The target is a bacterial DUF493 domain-containing protein.

Target sequence: MDEKKLNQLKAVLDETMEWPSPYVFKFIVPVDQKESLIALVGDADVSFRPSKKGNYMSITVKKHLQSSEDVITIYLRVSSIEGIISL

Starting nanobody (VHH), numbered sequentially along the chain: QVQLVESGGGSVQAGGSLRLSCAASGNTAILLAMGWFRQGPGKEREGVASINLLSGKTYYTDSVKGRFTISQDNAKNTIYLQMNSLKPEDTAMYFCAGPDLFFVDGIIGDDYEYWGRGTQVTVSS

The two are predicted to dock like this:
């Protein structure tokens, strides 16, 4: 895990946003990992759009978060999904 | 904003190798993933490989597994695509792409916001 990248992202989030705040994640996952992603992001407003070829799914997760640490926590948690692309 | 610039394309004989680079500049802290896409003559654009810039995890389309390797150098804000055992079918314009972390509601119908201009790879038999 790249701690320098994580610290840079956290600094940008804290500089540009006030917390608590609504936050939107967008992920691209293989279709067979949809349920895994839903389980990992927790209680959130989730919407889906299949890719043009149908092999992947674009997933938008809207979640009210308390801090930039919550953002980082979710990115780390979902990073366990094989083939996930964070947007 | 983020700018992506590809380099390293060219012409090579079948069986040869090329290494593509994609340098990111601007507000690169918001790039959490990057990928390579390609579009061959008369074909739709397809994903080739992607990398999660936090975890280092990689993904490859089936047709390039074992032949192509994506990697990153976060100190240089650059990703690479090492392409080995090239085939004529690999001939395409290769694009680097990355998502926009802060674009909230306006997912514009595509999965990636930032795109480079592309670099041509031509593999002759």
């Amino acid at each position: 895990m790249d701690e320098k990248k994580l610290n840079q992202l956290k600094a940008v989030l804290d500089e540009t946003m006030e917390w608590p705040s609504p936050y939107v994640f967008k992920f691209i996952v293989p279709v067979d990992q949809k349920e895994s992603l839903i389980a990992l992001v927790g209680d959130a407003d989730v919407s889906f759009r299949p890719s043009k070829k149908g092999n992947y799914m674009s997933i938008t997760v809207k979640k009210h978060l308390q801090s930039s640490e919550d953002v980082i926590t979710i990115y780390l948690r979902v990073s366990s999904i094989e083939g996930i692309i964070s947007l | 904003q983020v700018q992506l610039v590809e380099s390293g394309g060219g012409s090579v004989q079948a069986g040869g190798s090329l290494r593509l680079s994609c340098a990111a500049s601007g507000n690169t802290a918001i790039l959490l993933a990057m990928g390579w896409f390609r579009q061959g003559p008369g074909k739709e654009r397809e994903g080739v490989a992607s990398i999660n810039l936090l975890s280092g995890k990689t993904y490859y389309t089936d047709s390039v597994k074992g032949r192509f390797t994506i990697s990153q150098d976060n100190a240089k804000n650059t990703i690479y695509l090492q392409m080995n055992s090239l085939k004529p079918e690999d001939t395409a314009m290769y694009f680097c792409a990355g998502p926009d972390l802060f674009f909230v509601d306006g997912i514009i119908g595509d999965d990636y916001e930032y795109w480079g201009r592309g670099t041509q790879v031509t593999v002759s038999s």

All structures and binding effects described here are computational predictions, not experimental measurements.

## Mutant 1: Asn52Asp

Asn52Asp, in the binder's CDR2, is predicted to stabilize the complex greatly and becomes the running best. Asn52 only grazes target Ser86, whereas Asp52 hydrogen-bonds to its backbone and packs against target Ile85. A carboxylate may be the better acceptor for a backbone NH here.

The pose also shifts. Binder Leu32 reaches target Leu87, Tyr59 bonds to the target backbone at Gly83, and Asp100 forms a salt bridge with target Lys26. Binder Glu44 loses its salt bridge with target Lys52, and binder Pro99 and Tyr112 stop packing against Leu87.

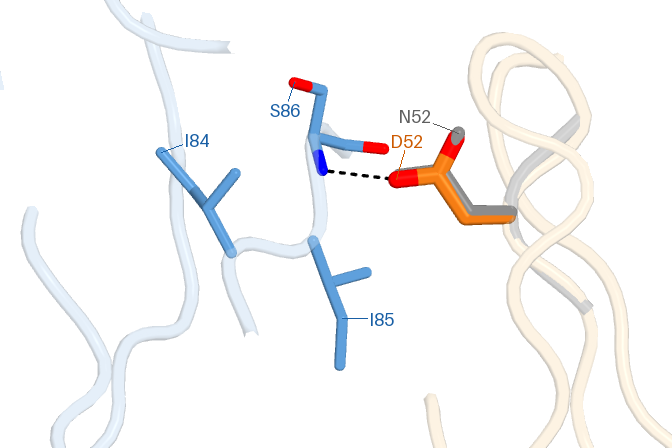
Asn52Asp beside target Ile84, Ile85 and Ser86, with the old binder laid onto the new pose (old side chain gray, new orange, target residues blue). These views use one predicted model apiece and draw its polar contacts as dashes; some don't hold up in repeat predictions, and the text doesn't count them.

## Mutant 2: Lys57Arg/Ile107Phe/Asp111Gly

With Lys57Arg/Ile107Phe/Asp111Gly, computed binding goes up sharply, and all three substitutions are carried forward. In CDR2, Lys57 only brushes the target loop from Glu82 to Ile84. Arg57, with its longer reach and additional donors, rests against target Gly83 and hydrogen-bonds to the Ile84 backbone. In CDR3, neither Ile107 nor Phe107 holds a steady contact in this pose, and Gly111 lightly touches target Lys26 where Asp111 has no lasting partner. The contacts point toward Arg57, but this mutant cannot apportion the gain.

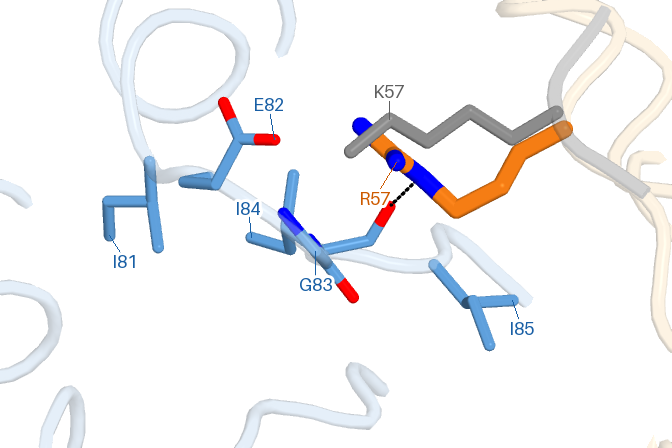
Lys57Arg beside target residues Ile81 to Ile85.

## Mutant 3: Pro99Val

Pro99Val in CDR3 is expected to hurt badly and is discarded. Pro99 makes only marginal contact with target Leu87, yet the valine mutant cannot be placed reliably on the target. Proline restricts the backbone, so its contribution may lie in shaping CDR3.

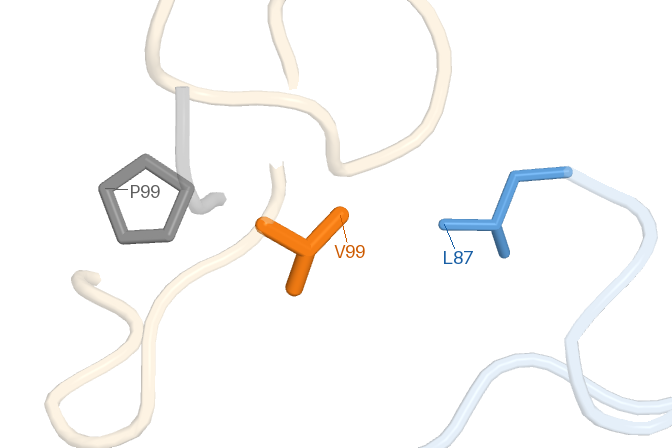
Pro99Val near target Leu87.

## Mutant 4: Asp52Thr

Asp52Thr in CDR2 is predicted to destabilize the complex severely, so the aspartate stays. Asp52 engages target Ile85 and the Ser86 backbone, while Thr52 yields no dependable binding geometry. A neutral, branched side chain probably cannot reproduce the carboxylate's hydrogen bond.

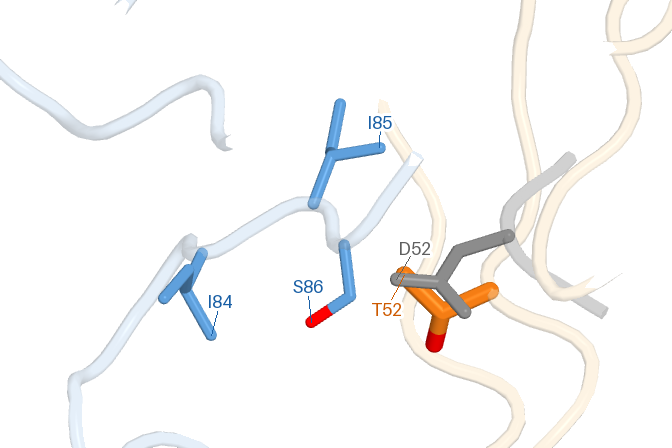
Asp52Thr beside target Ile84, Ile85 and Ser86.

## Mutant 5: Ala33Gly

Computed binding goes down with Ala33Gly in CDR1, and the running best is unchanged. Both residues just skim target Ser86 and Leu87, so the contacts do not explain the loss. Glycine may make the binder's backbone too flexible here.

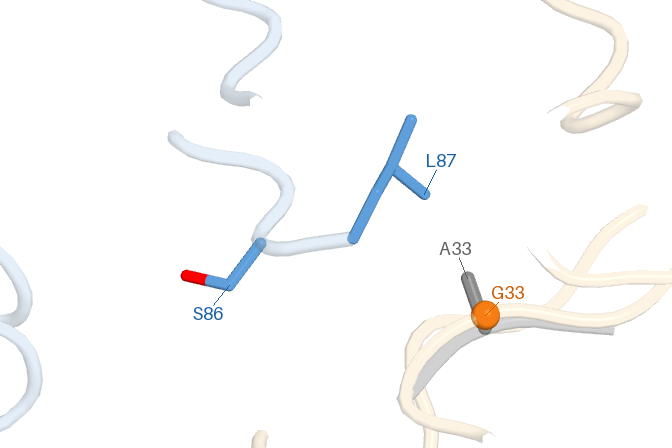
Ala33Gly near target Ser86 and Leu87.

## Mutant 6: Asp100Ala

The CDR3 substitution Asp100Ala is expected to hurt and is not kept. Asp100 lies against target Lys26 and forms a salt bridge with it, whereas the small, uncharged alanine only grazes target Leu87. Binder Val104 also loses its packing against target Ile28. The missing charge pair is the likeliest cause.

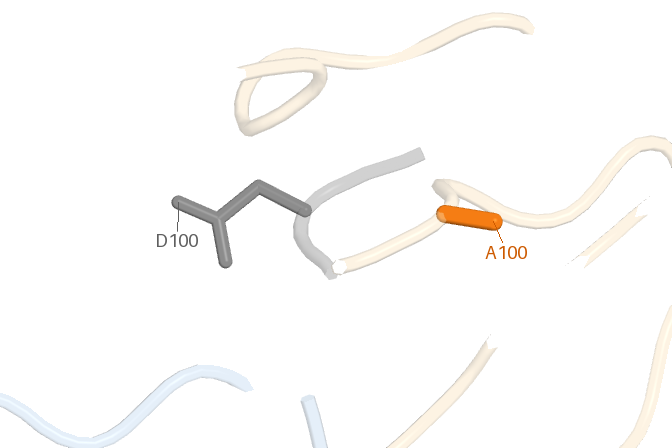
Asp100Ala with the old binder laid onto the new pose and no target residue close enough to draw.

## Mutant 7: Pro99Glu

Pro99Glu sends computed binding steeply down and is set aside. The proline's light contact with target Leu87 gives way to a complex with no well-defined pose. Both a hydrophobic and an acidic replacement fare poorly, which supports the inference that CDR3 depends on proline's backbone constraint.

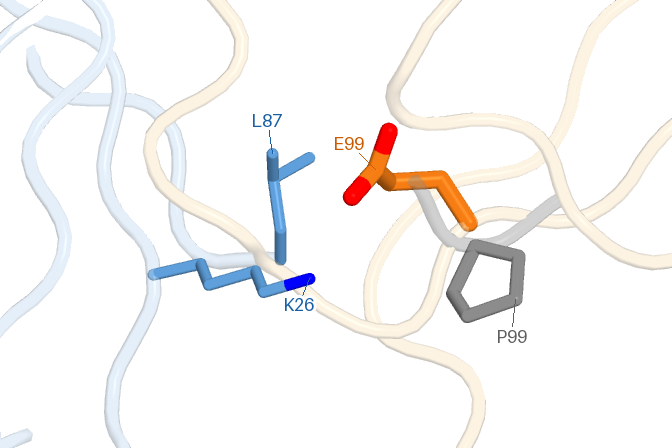
Pro99Glu laid onto the earlier design's pose, near target Lys26 and Leu87.

## Mutant 8: Ala29Val

In CDR1, Ala29Val is predicted to destabilize the complex greatly, and alanine is retained. Ala29 sits against Val12 on a target helix. Val29 keeps that contact and adds target Gln8, while binder Arg57 gains packing against target Ile84. These gains do not account for the result, although the branched side chain may fit poorly against the helix.

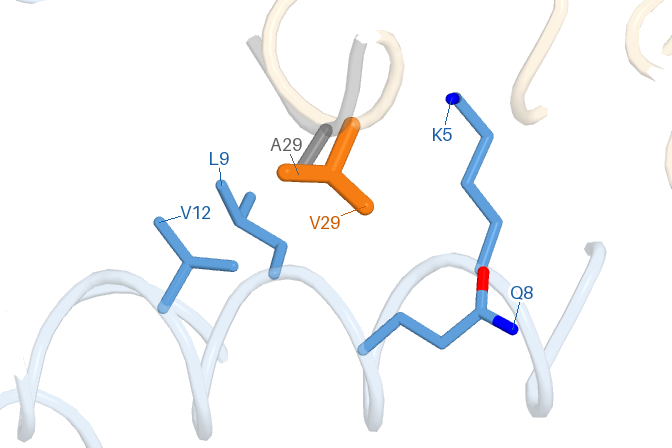
Ala29Val beside target Lys5, Gln8, Leu9 and Val12.

## Mutant 9: Asp100Leu

With Asp100Leu in CDR3, computed binding goes down and the running best stands. Leucine packs against target Leu87 but gives up the aspartate's packing and salt bridge with target Lys26. Together with the alanine mutant, this suggests that the charge pair is worth more in this pose than added hydrophobic contact.

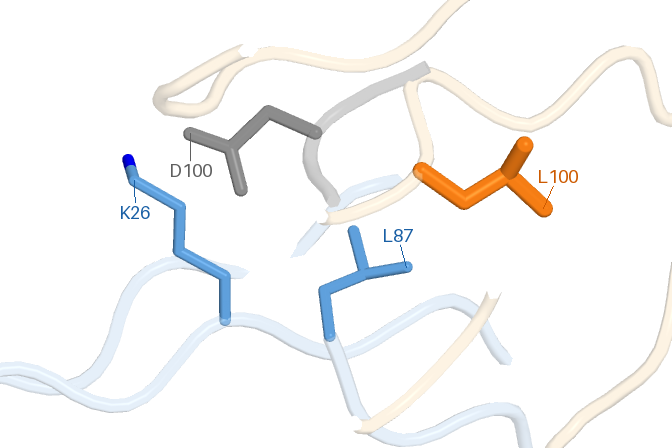
Asp100Leu near target Lys26 and Leu87.

## Mutant 10: Asp52Asn

The reversion Asp52Asn is expected to hurt greatly and is rejected. Where Asp52 contacts target Ile85 and the Ser86 backbone, the asparagine mutant has no reliable placement. The side chains are nearly the same size and shape, which implicates the carboxylate's charge and strength as a hydrogen-bond acceptor.

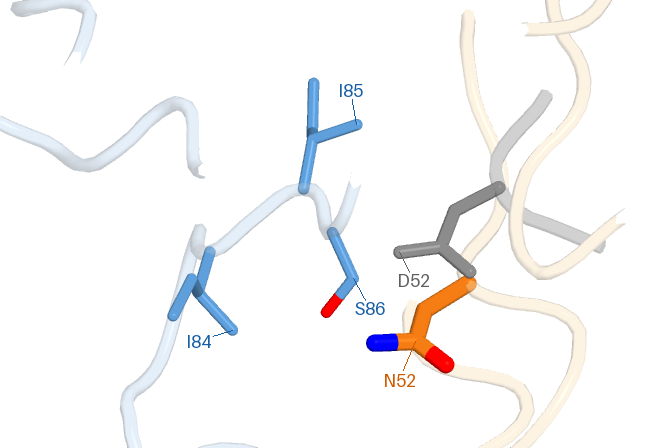
Asp52Asn beside target Ile84, Ile85 and Ser86.

## Mutant 11: Leu32Tyr/Ala33Phe/Asp52Val

Leu32Tyr/Ala33Phe/Asp52Val, spanning CDR1 and CDR2, is predicted to destabilize the complex severely and is dropped. In the running best, Leu32 packs against target Tyr75 and Leu87, Ala33 skims target Ser86 and Leu87, and Asp52 bonds to the Ser86 backbone. No trustworthy pose emerges for the mutant. The aromatic rings may crowd the target's C-terminal segment, and a valine side chain cannot hydrogen-bond, but these effects cannot be separated.

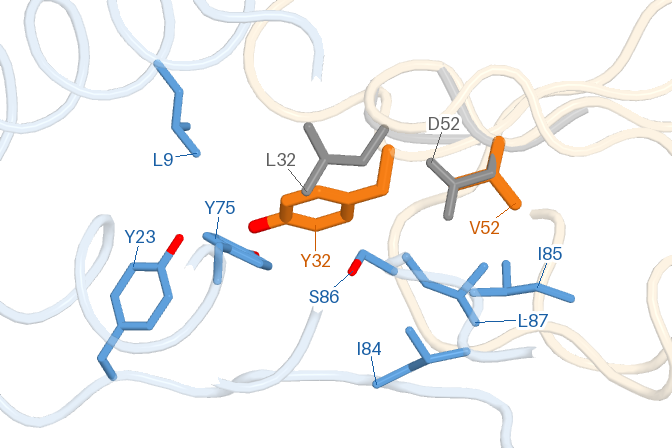
Leu32Tyr/Asp52Val laid onto the earlier design's pose, with target Leu9, Tyr23, Tyr75 and Ile84 to Leu87.

## Mutant 12: Arg57Lys

Computed binding goes down with the CDR2 reversion Arg57Lys, so arginine remains. Lysine keeps the positive charge but only brushes target Gly83 and loses the hydrogen bond to the target's Ile84 backbone. This isolates a benefit from Arg57, probably owed to the reach and geometry of its guanidinium group.

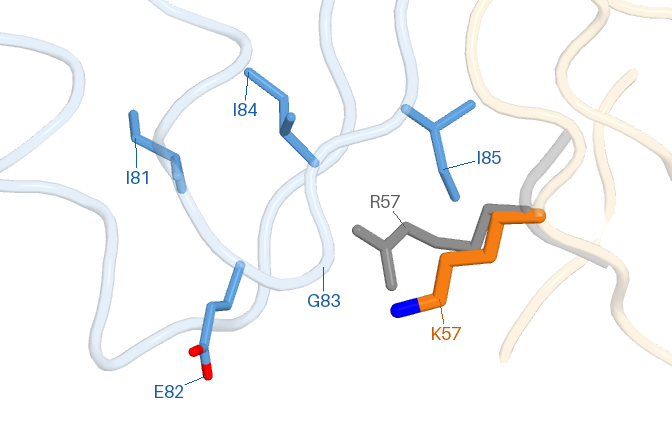
Arg57Lys beside target residues Ile81 to Ile85.

## Mutant 13: Leu53Arg

Leu53Arg in CDR2 is expected to hurt and is not adopted. Leu53 makes only a glancing contact with target Asp2. Arg53 lies against target Lys5, bringing positive charges together, and binder Leu31 loses its backbone hydrogen bond to that lysine. Repulsion plausibly displaces Lys5 from its partner in CDR1.

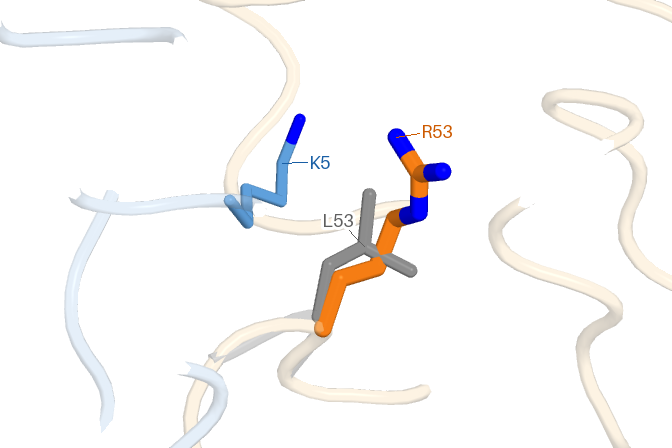
Leu53Arg beside target Lys5.

## Mutant 14: Val104Thr

Val104Thr in CDR3 brings computed binding down sharply, leaving the running best in place. Val104 packs against target Ile28 and Tyr56, while the similarly shaped threonine holds no steady contact. Binder Phe102 also loses its packing against target Ile28, Ile85 and Leu87. New contacts from binder Ala33 to target Leu87, and from binder Arg57 to target Ser79 and Ile84, do not compensate. Exchanging a methyl for a hydroxyl appears to disrupt a shared hydrophobic cluster.

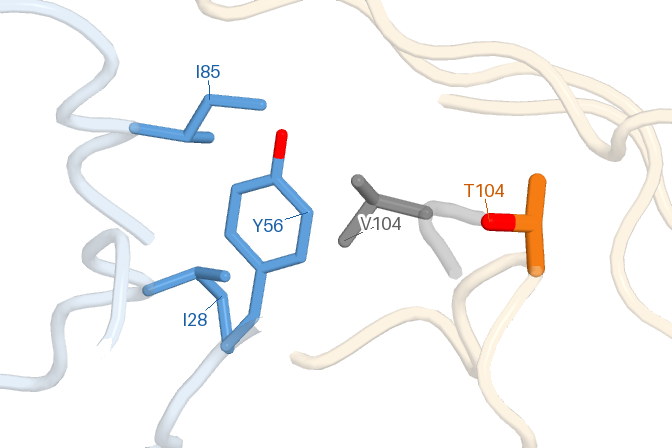
Val104Thr near target Ile28, Tyr56 and Ile85.

## Mutant 15: Phe102Tyr

Phe102Tyr in CDR3 is predicted to destabilize the complex and is discarded. Phe102 nestles among target Ile28, Ile85 and Leu87. Tyrosine keeps the Ile28 and Leu87 contacts but loses Ile85, possibly because its hydroxyl is poorly accommodated on this nonpolar surface.

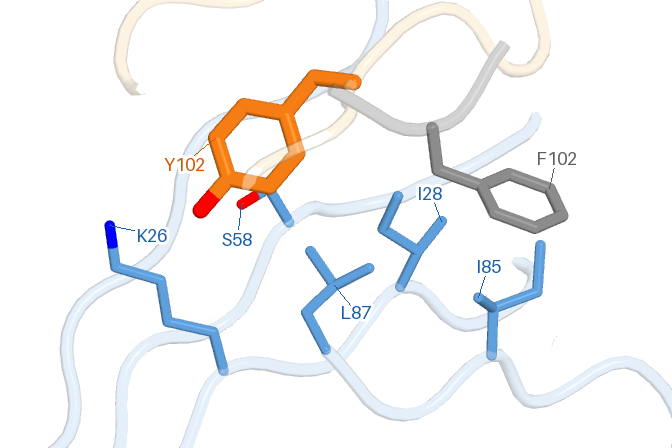
Phe102Tyr among target Lys26, Ile28, Ser58, Ile85 and Leu87.

## Mutant 16: Asp105Arg

Asp105Arg in CDR3 is expected to help greatly and becomes the running best. Asp105 hydrogen-bonds with target Ser51, Lys53, Gly54 and Asn55 and packs along that loop and target Tyr56, whereas Arg105 has no steady partner.

The pose shifts, however. Binder Glu44 regains its salt bridge with target Lys52, Leu54 reaches target Leu9, and Arg57 bonds to the target backbone at Ser79. Binder Asp100 loses its salt bridge with target Lys26, and Phe102 leaves target Ile28 and Ile85. In the resulting model, Phe102 lies against target Val12, Leu13, Thr16 and Met17, while binder Phe107 packs against the target's strands. The gain probably comes from this rearrangement, since the arginine's own contacts cannot explain it.

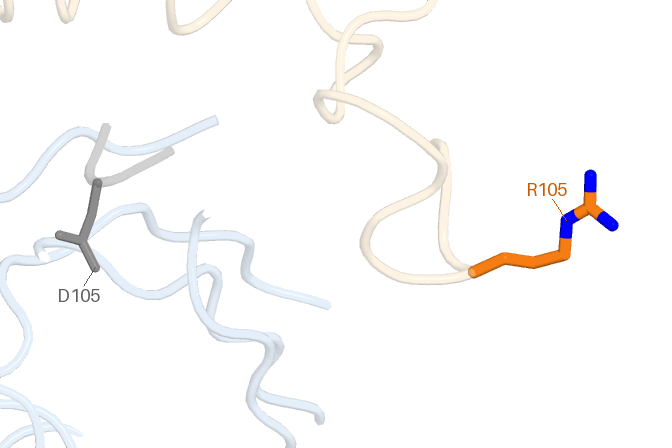
Asp105Arg with the old binder laid onto the new pose and no target residue near enough to show.

## Mutant 17: Phe103Trp

With Phe103Trp in CDR3, computed binding goes down, and phenylalanine is kept. The Phe103 backbone hydrogen-bonds to target Lys26, which Trp103 scarcely reaches. Because the lost bond belongs to the main chain, the larger ring may act indirectly by displacing the loop.

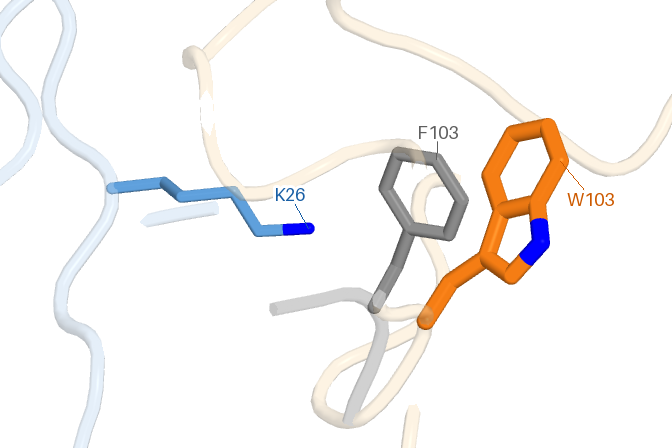
Phe103Trp near target Lys26.

## Mutant 18: Leu53Val/Pro99Trp/Phe102Tyr

Leu53Val/Pro99Trp/Phe102Tyr, across CDR2 and CDR3, is predicted to destabilize the complex greatly and is not carried forward. In the running best, Leu53 rests against target Lys5, Pro99 against target Leu87, and Phe102 against target Val12, Leu13, Thr16 and Met17. The mutant cannot be positioned with confidence. Earlier substitutions at positions 99 and 102 make both suspect, but they involve a different pose, and no single substitution can be blamed here.

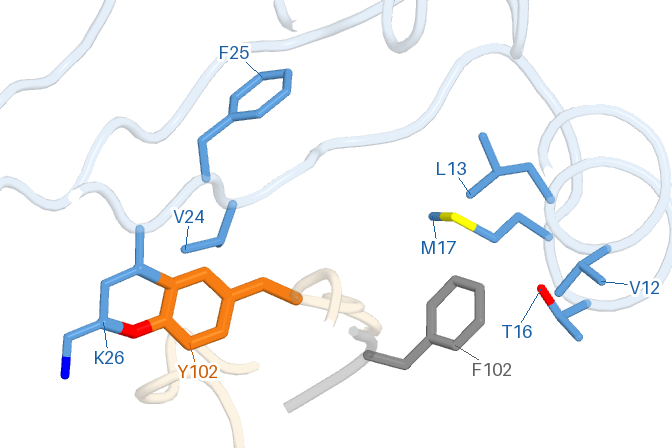
Phe102Tyr among target Val12, Leu13, Thr16, Met17 and Val24 to Lys26.

## Final design

The best design overall is mutant 16, which carries Asn52Asp/Lys57Arg/Asp105Arg/Ile107Phe/Asp111Gly. Its interface is modelled with confidence, and its computed binding is far above that of the starting nanobody.

Final sequence: QVQLVESGGGSVQAGGSLRLSCAASGNTAILLAMGWFRQGPGKEREGVASIDLLSGRTYYTDSVKGRFTISQDNAKNTIYLQMNSLKPEDTAMYFCAGPDLFFVRGFIGDGYEYWGRGTQVTVSS

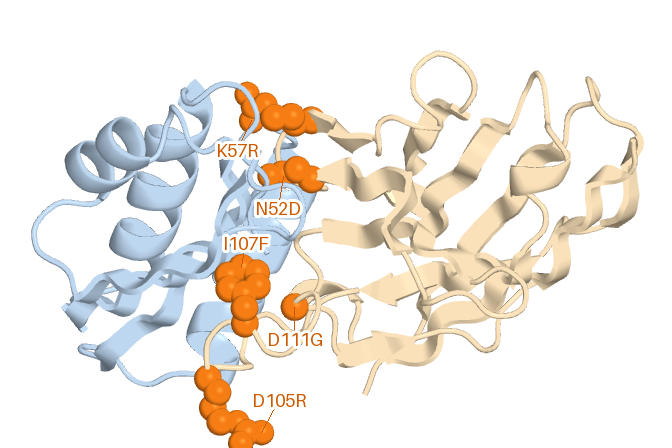
The whole final complex, with the target pale blue, the binder pale orange and the side chains that differ from the start as orange spheres.

## What the target wants from a binder

The predictions favor a CDR2 that hydrogen-bonds to the backbone near the target's C terminus. Aspartate at binder position 52, bonding to target Ser86, has the clearest support. Arginine at 57 is preferred to lysine and reaches target Ser79 and Ile84.

Nonpolar side chains carry much of the remaining interface. Binder Leu32 and Leu54 cover target Leu9 and Tyr75, a small Ala29 fits against target Val12, and Pro99 meets target Leu87 while probably shaping CDR3. Binder Phe102 covers the target patch from Val12 to Met17, and Val104 meets target Val24. Binder Phe107 packs against target Lys26 to Ile28, Ser58, Ile59 and Leu87, though no mutant isolates its contribution. Aspartate is favored at binder position 100 in the earlier pose, but only its backbone bonds to target Lys26 in the final one. At binder position 105, arginine is favored over aspartate, apparently through its effect on the pose.

The predictions disfavor replacing binder Asp52 or Pro99, enlarging Ala29 or Phe103, placing glycine at 33, introducing a hydroxyl at 102 or 104, and putting a positive charge at 53 beside target Lys5.